# A helical minibinder against an XRE family regulator

A lone tryptophan sits on the last helix of our target, with leucines and basic residues for neighbors. It marks one end of a long site that runs across a nonpolar helical surface to a stretch of polar side chains and exposed backbone. The target is a bacterial transcriptional regulator of the XRE family, and the binder is a 68-residue protein with two helices.

Here is the target: MRSNIRQLRKQRNISQKVLGEEIGLSQQVISRMERDRSKIQVDVLINLAKYFHVSTDCVLGYCVDGEEENPVETALKMQSAASEDIVAIIENLERMDRMQRKALWHVLATLKRYL

And here is the starting binder: SLTPEDKEELKRLVRELRKLAVRIKRAEMREALRYSRHPKAREEIREAARREIAYIRRVARRKLEALS

The predicted pose of the binder on its target:
């Protein structure tokens, strides 16, 4: 199940490598997502839609002719931490020393106050 | 070496991190759906989020088991 990423990328005349640099992904990951839209993680889908200034439907290949697209128009200046960064923390928890774990607890406690 | 107290602290940390990661993924799903109108695309977005949440839960479960 192909995505529309290749077509959107080619319209801008950029390589898979250049797109990867813009989105924060390797060329190999971009290539996989072009060939198989089921490999596009949700946060990546949003970032691609923002980059190409199109709807999430369009990135997935569900563009509708003759209708105004619903592009991601918010100019989001911040890139939130992806959930996979948290997964990496879980997987490597034993490699953290006591000071690192204390710092992590402090960050979590702080986030609870502001969320 | 981990004391029983250290293991319990780490298990609490894993559970909090799991909750945070799931919350983030659900928020990402909601944002992606905000910009999606096609029924098949919306189904694919929800399925992707479900797969990613299942992965988060598997990683957390394996870590909790390792700390038991």
């Amino acid at each position: 199940m192909r995505s529309n990423i290749r077509q959107l990328r080619k319209q801008r005349n950029i390589s898979q490598k250049v797109l990867g640099e813009e989105i924060g992904l390797s060329q190999q990951v971009i290539s996989r997502m072009e060939r198989d839209r089921s490999k596009i993680q949700v946060d990546v889908l949003i970032n691609l839609a923002k980059y190409f200034h199109v709807s999430t439907d369009c990135v997935l290949g569900y563009c509708v002719d003759g209708e105004e697209e619903n592009p991601v128009e918010t100019a989001l200046k911040m890139q939130s931490a992806a959930s996979e960064d948290i997964v990496a923390i879980i997987e490597n928890l034993e490699r953290m020393d006591r000071m690192q774990r204390k710092a992590l607890w402090h960050v979590l406690a702080t986030l609870k106050r502001y969320l | 070496s981990l004391t029983p107290e250290d293991k319990e602290e780490l298990k609490r940390l894993v559970r909090e991190l799991r909750k945070l990661a799931v919350r983030i993924k659900r928020a990402e799903m909601r944002e992606a759906l905000r910009y999606s109108r096609h029924p098949k695309a919306r189904e694919e977005i929800r399925e992707a989020a479900r797969r990613e949440i299942a992965y988060i839960r598997r990683v957390a479960r394996r870590k909790l088991e390792a700390l038991s």

Every structure and every effect on binding comes from computation, so take them as plausible estimates that nobody has measured. Each step makes its substitutions in the current lead, the best design so far, and is compared with it.

## The middle of helix 1

We begin with E28Q. The binder's E28 rests against target V42 and D43, close to the latter's negative charge. The E28Q form is predicted to grip the target far less tightly, and we leave it behind. No reliable bound arrangement emerges. Removing a like charge sounds helpful, and we have no contacts to explain the result.

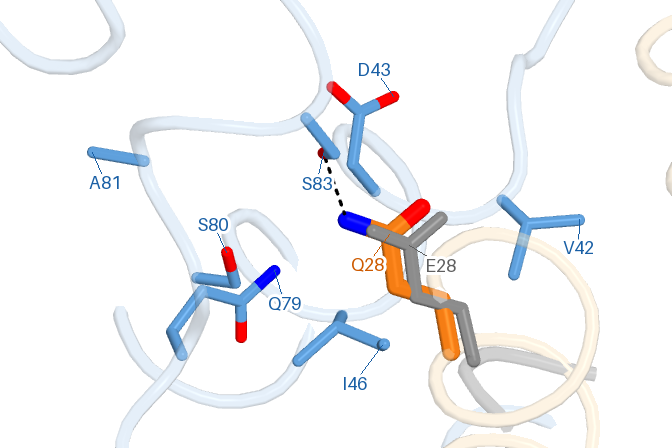
E28Q near target V42, D43 and I46, with the old side chain gray, the new one orange and the target's residues blue. Each close-up shows one of several predicted models, with close polar atoms joined by dashes; the description keeps to bonds found in a majority of the models.

The next step pairs L20Q with A41I. Binder L20 touches target I86, while A41, on helix 2, lies against target D57 and Y62. Relative to the current lead, predicted affinity is sharply lowered, so neither is kept. The binder shifts, Q20 only grazes target I86 and its neighbors, and I41 finds no steady partner. A polar group on a nonpolar surface could be responsible, as could bulk in a tight space.

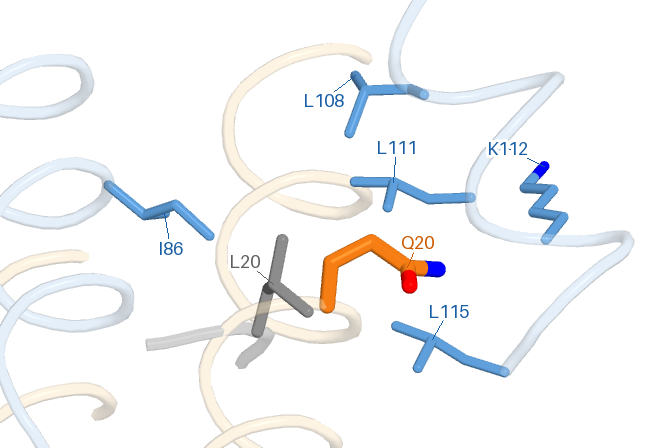
L20Q beside target I86, L108, L111, K112 and L115.

## Charged pairs at the edges

Now take D6N, where the binder's aspartate forms a salt bridge with target R98. Set against the current lead, this variant is predicted to be an equivalent binder, and the lead stands. N6 makes no lasting contact, which suggests that this peripheral bridge contributes little.

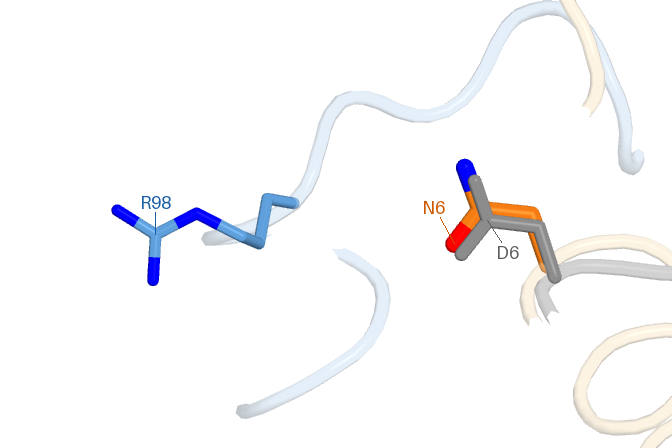
D6N and target R98.

At the opposite end we try E44K. Binder E44 lies against target R37 and Y62, making a salt bridge to the arginine and a hydrogen bond to the tyrosine. This variant ranks lower for predicted binding, and E44 stays. The lysine merely brushes target Y62, and binder Y35 loses its backbone-to-backbone hydrogen bond with target T56. Presumably a positive side chain is a poor neighbor for the arginine.

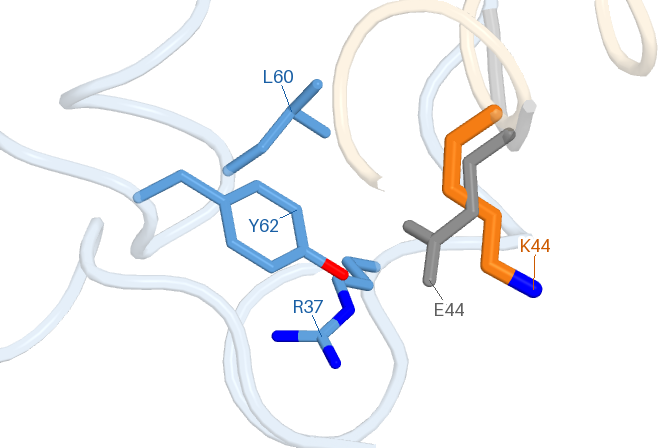
E44K with target R37, L60 and Y62.

## Along helix 1 toward the turn

This step combines L20A, at the binder leucine touching target I86, with E28Q, beside target V42 and D43. The pair probably impairs binding severely, and it is dropped. Again the binder has no dependable placement. E28Q did this alone, so we learn little about the alanine.

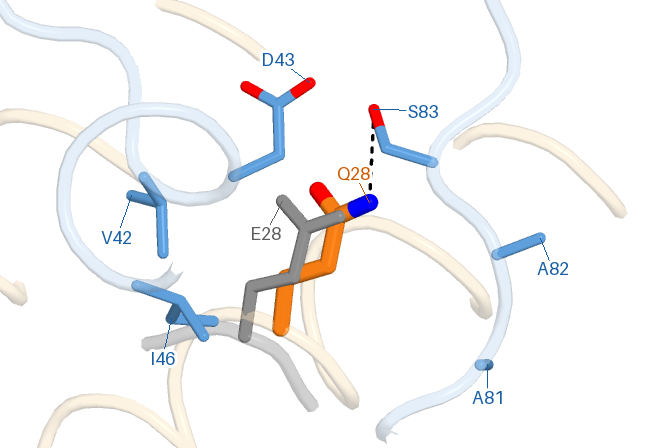
E28Q near target V42, D43 and I46.

Next we combine E28Q with Y35H. Binder E28 still sits by target V42 and D43, while Y35 hydrogen-bonds with target T56 through the backbone and leans on target V72. This form is predicted to grip the target more tightly, and it becomes the current lead.

Q28 touches the same neighbors without the like charge. H35 keeps the tyrosine's contacts and adds hydrogen bonds to the target's N70 side chain and the backbone of N70 and P71. Since E28Q alone fared so poorly, the histidine appears to make the difference, perhaps by securing that loop. We have not seen Y35H alone, though, so we cannot say whether Q28 helps here.

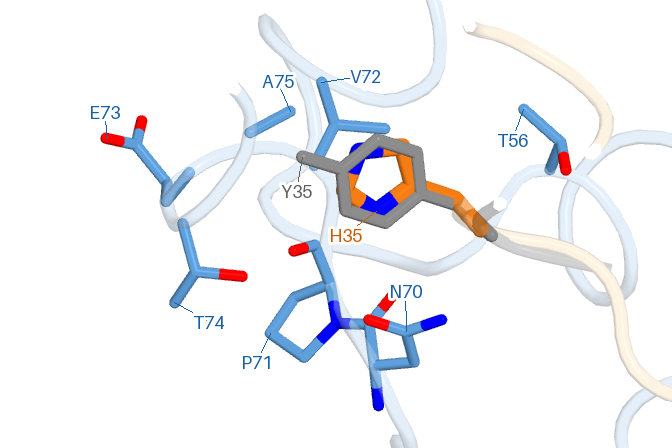
Y35H among target T56, N70, P71 and V72.

## The two ends of the binder

Consider T3S, at a binder threonine with no steady target contact. Predicted affinity is neither raised nor lowered, and the lead is unchanged. Serine makes no contact either, as we might expect of a similar residue on a free end.

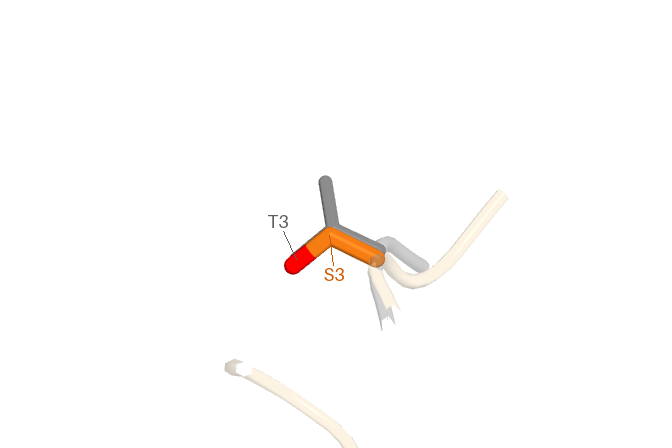
T3S, with no target residue close enough to draw.

Then comes K63R. Binder K63 lies along target I90 and E91, hydrogen-bonds to the E91 backbone and forms a salt bridge with target E94. The variant is modelled as an equivalent binder, so we keep lysine. Arginine gives up the E91 contacts but retains I90 and the salt bridge. Either long, positive side chain seems to serve.

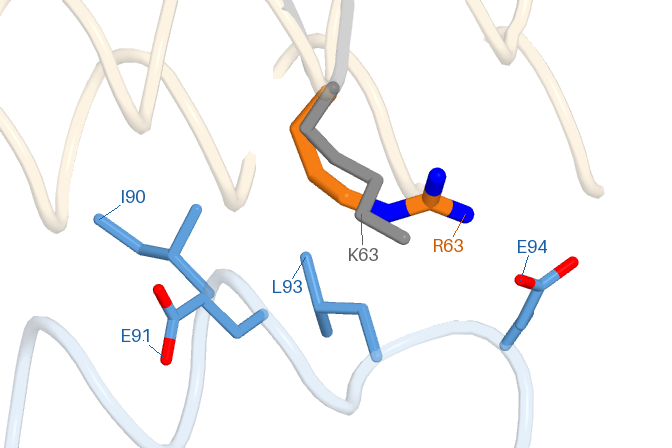
K63R beside target I90, E91 and E94.

## The nonpolar surface and the region around the turn

We now pair V14L with A41I. Binder V14 touches target I90, and A41 fits against target D57 and Y62. Benchmarked against the current lead, this variant ranks far lower for predicted binding and is discarded. L14 reaches target L93 as well as I90, but I41 ends up against target V72, and H35 loses hydrogen bonds to target T56 and N70. Both designs containing A41I have fared badly, which hints at crowding there, although neither isolates it.

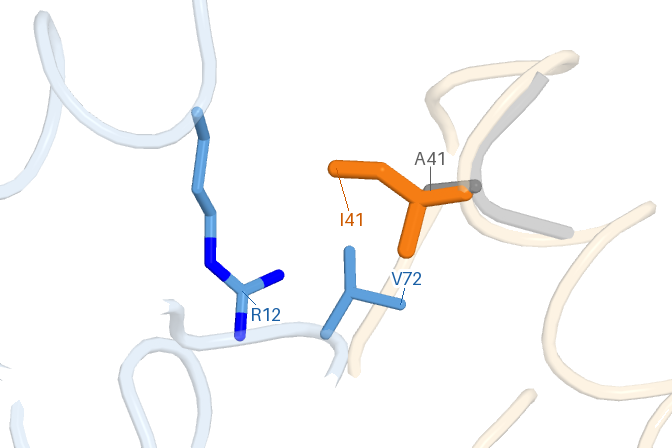
A41I with target R12 and V72, the old binder laid onto the new pose.

The next substitutions are E31L and H38N. Binder E31 touches target I46, while H38 rests on target Y62 and makes a backbone hydrogen bond with D57. Together they probably impair binding, and we keep neither. The binder moves: L31 meets target V72 and L76, N38 meets target E22, and binder A32 loses target I46 and T56. The new contacts apparently fail to make up for the old, and either substitution could be the cause.

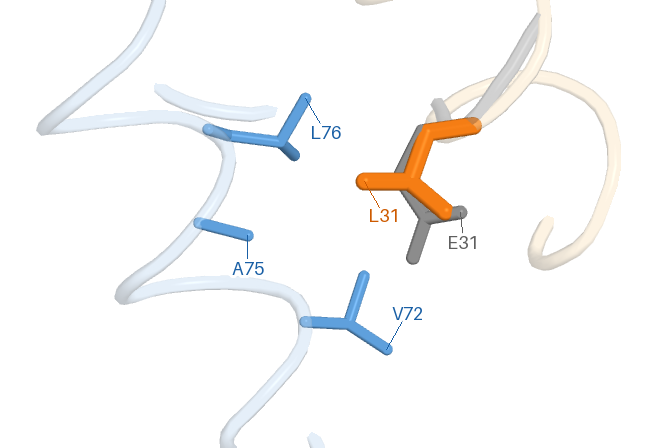
E31L with target V72, A75 and L76, the old binder laid onto the new pose.

We return to binder V14, against target I90, with V14A. This form is predicted to grip the target more tightly, and it takes over as the current lead. Alanine only skims target I90 and L93, but binder L17 now reaches target I89, E9 meets target R101, and D6 forms a salt bridge with target R98. A smaller side chain may let the helix settle more comfortably.

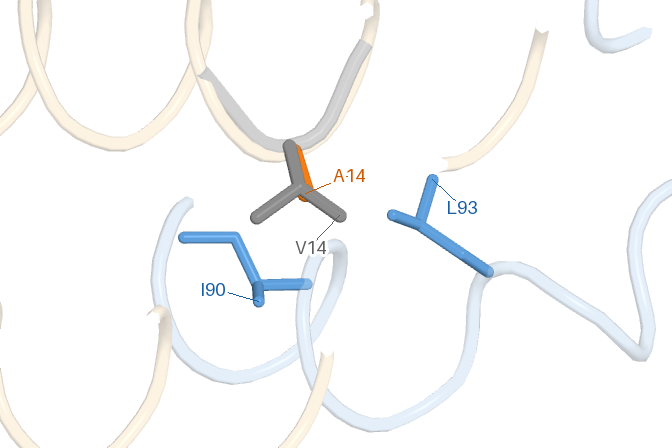
V14A beside target I90 and L93.

## Positions facing away from the target

We try T3S in this new background, where binder T3 still has no target partner. Computed affinity is essentially unchanged, so threonine stays. Once more, the serine touches nothing steadily.

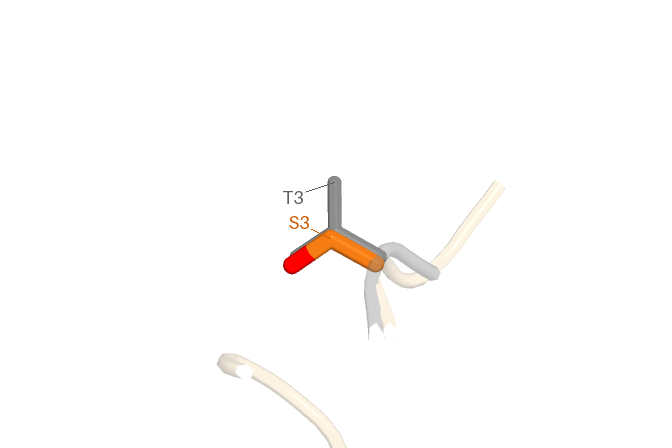
T3S, with no target residue near enough to show.

Next is K19R, at a binder lysine that also lacks a steady contact. The variant is expected to bind about as well as the current lead and is not adopted. Arginine preserves the charge and likewise stays clear of the target, which probably accounts for the tie.

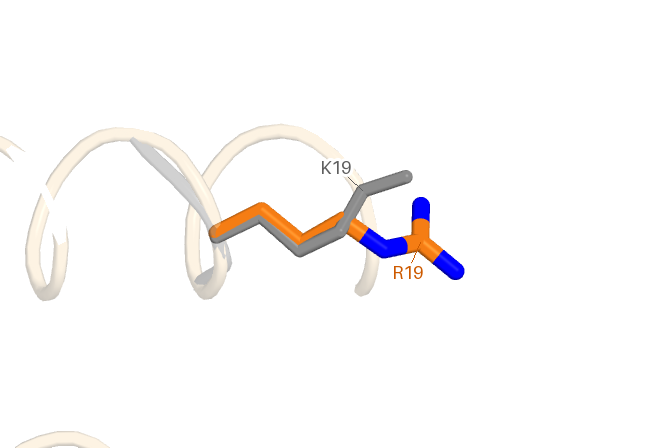
K19R, with no target residue within drawing range.

Then we make A27Q, where the binder's alanine has no regular contact with the target. This variant ranks higher for predicted binding and becomes the current lead. Q27 finds no partner of its own. Elsewhere, binder A21 gains target S83 and E31 gains target L76, while L17 loses target I89 and H35 loses its bond to the target's N70 side chain. The effect may be indirect, and these contacts do not really explain it.

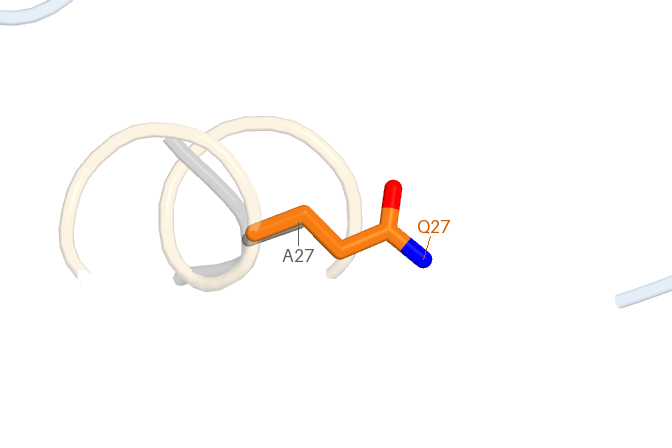
A27Q, with no target residue close enough to draw.

## The tryptophan and its neighbors

This step joins R12W and L13I. Binder R12 lies on the target's tryptophan, W105, and L13 nestles among target L93, R101, L104 and W105. The pair probably makes no difference to binding, so the lead holds. W12 spreads over target W105, L108 and A109. I13 keeps target L104 and W105 and gains L108, but loses L93 and R101, while binder E9 lets go of W105. Gains and losses may simply cancel.

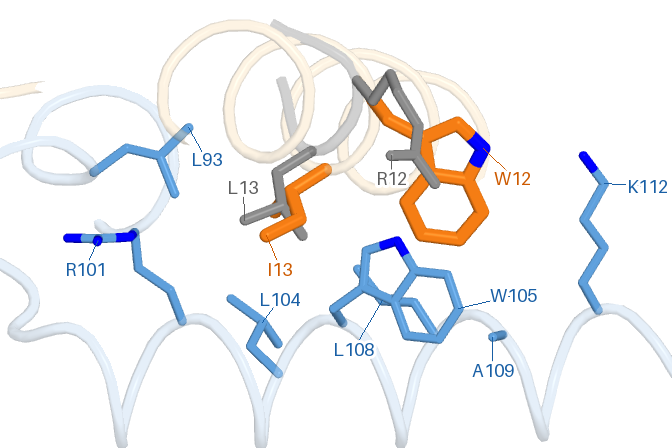
R12W and L13I around target L93, R101, L104, W105 and L108.

Now we take L17D with E31P. Binder L17 sits among target I86, I90, L104 and L108. E31 touches target I46 and L76, near the like charge of E73. This form is predicted to grip the target far less tightly, and we set it aside. The binder shifts, D17 has no steady contact, P31 retains only target I46, and the salt bridges to target R101 disappear. Burying a charge is costly and proline disrupts helices, so either could be to blame.

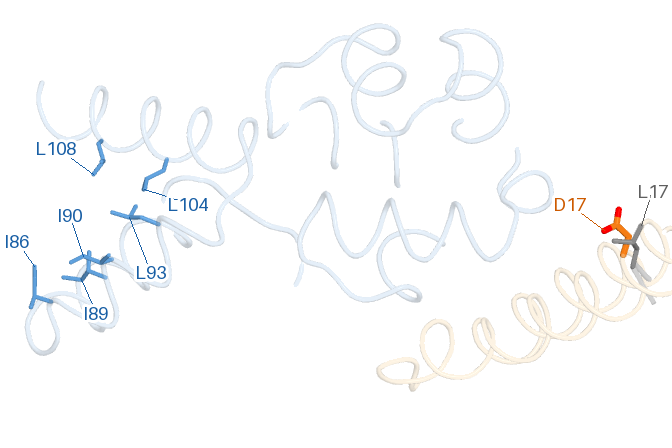
L17D with target I86, I90, L104 and L108.

## The middle of helix 2

Consider E52M. Binder E52 rests on target Q41 and hydrogen-bonds to the backbone of target V42, despite the nearby charge of D43. Relative to the current lead, predicted affinity is greatly lowered, and glutamate stays. Methionine lies against target S83 and E84 instead. It cannot replace the carboxylate's hydrogen bond, which seems to matter more than relieving the repulsion.

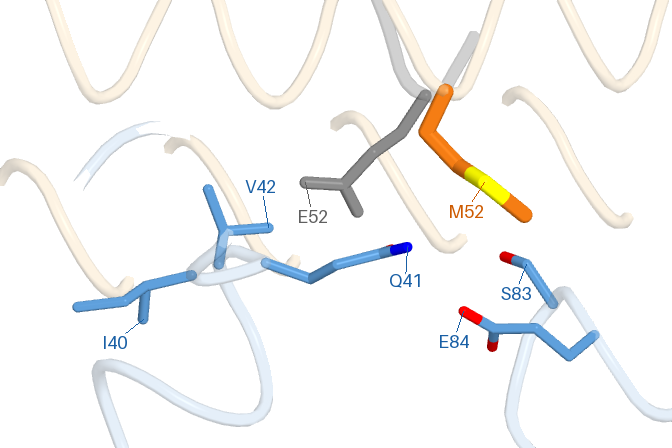
E52M with target Q41, V42, S83 and E84.

## What this target wants

The best design carries V14A, A27Q, E28Q and Y35H. It is predicted to bind far better than the starting design, with a confidently modelled interface.

Here is its sequence: SLTPEDKEELKRLARELRKLAVRIKRQQMREALRHSRHPKAREEIREAARREIAYIRRVARRKLEALS

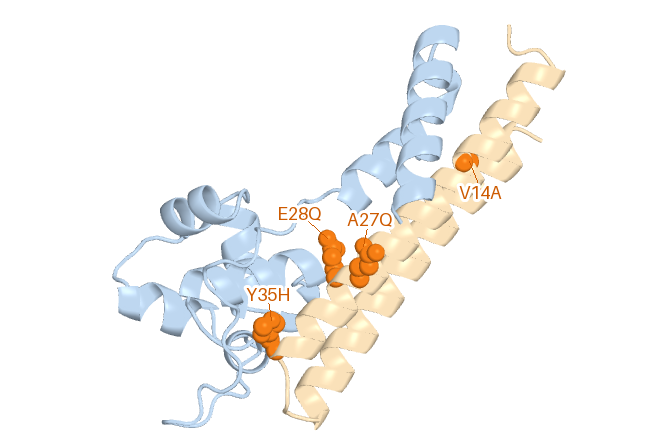
The final complex, with the target pale blue, the binder pale orange and side chains that differ from the start as orange spheres.

The predictions favor nonpolar side chains at binder positions 13, 17 and 20, covering the target surface from I86 to W105 and L108, with a small alanine at 14. Near the turn they favor H35, bonded to target T56 and the N70 loop, with H38 and a small A41 against target D57 and Y62, though these positions changed only in pairs. Q28 does well only in designs containing H35, and Q27 helps for unclear reasons.

On helix 2, the predictions favor glutamates at 44 and 52, facing target R37 and the V42 backbone, and accept lysine or arginine at 63. Binder positions 3, 6 and 19 tolerate conservative substitutions.

The clearest things to avoid are a positive charge at binder position 44 and the loss of the hydrogen bond at 52. The paired substitutions also caution against polar residues at 17 or 20, bulk at 41 and proline within helix 1.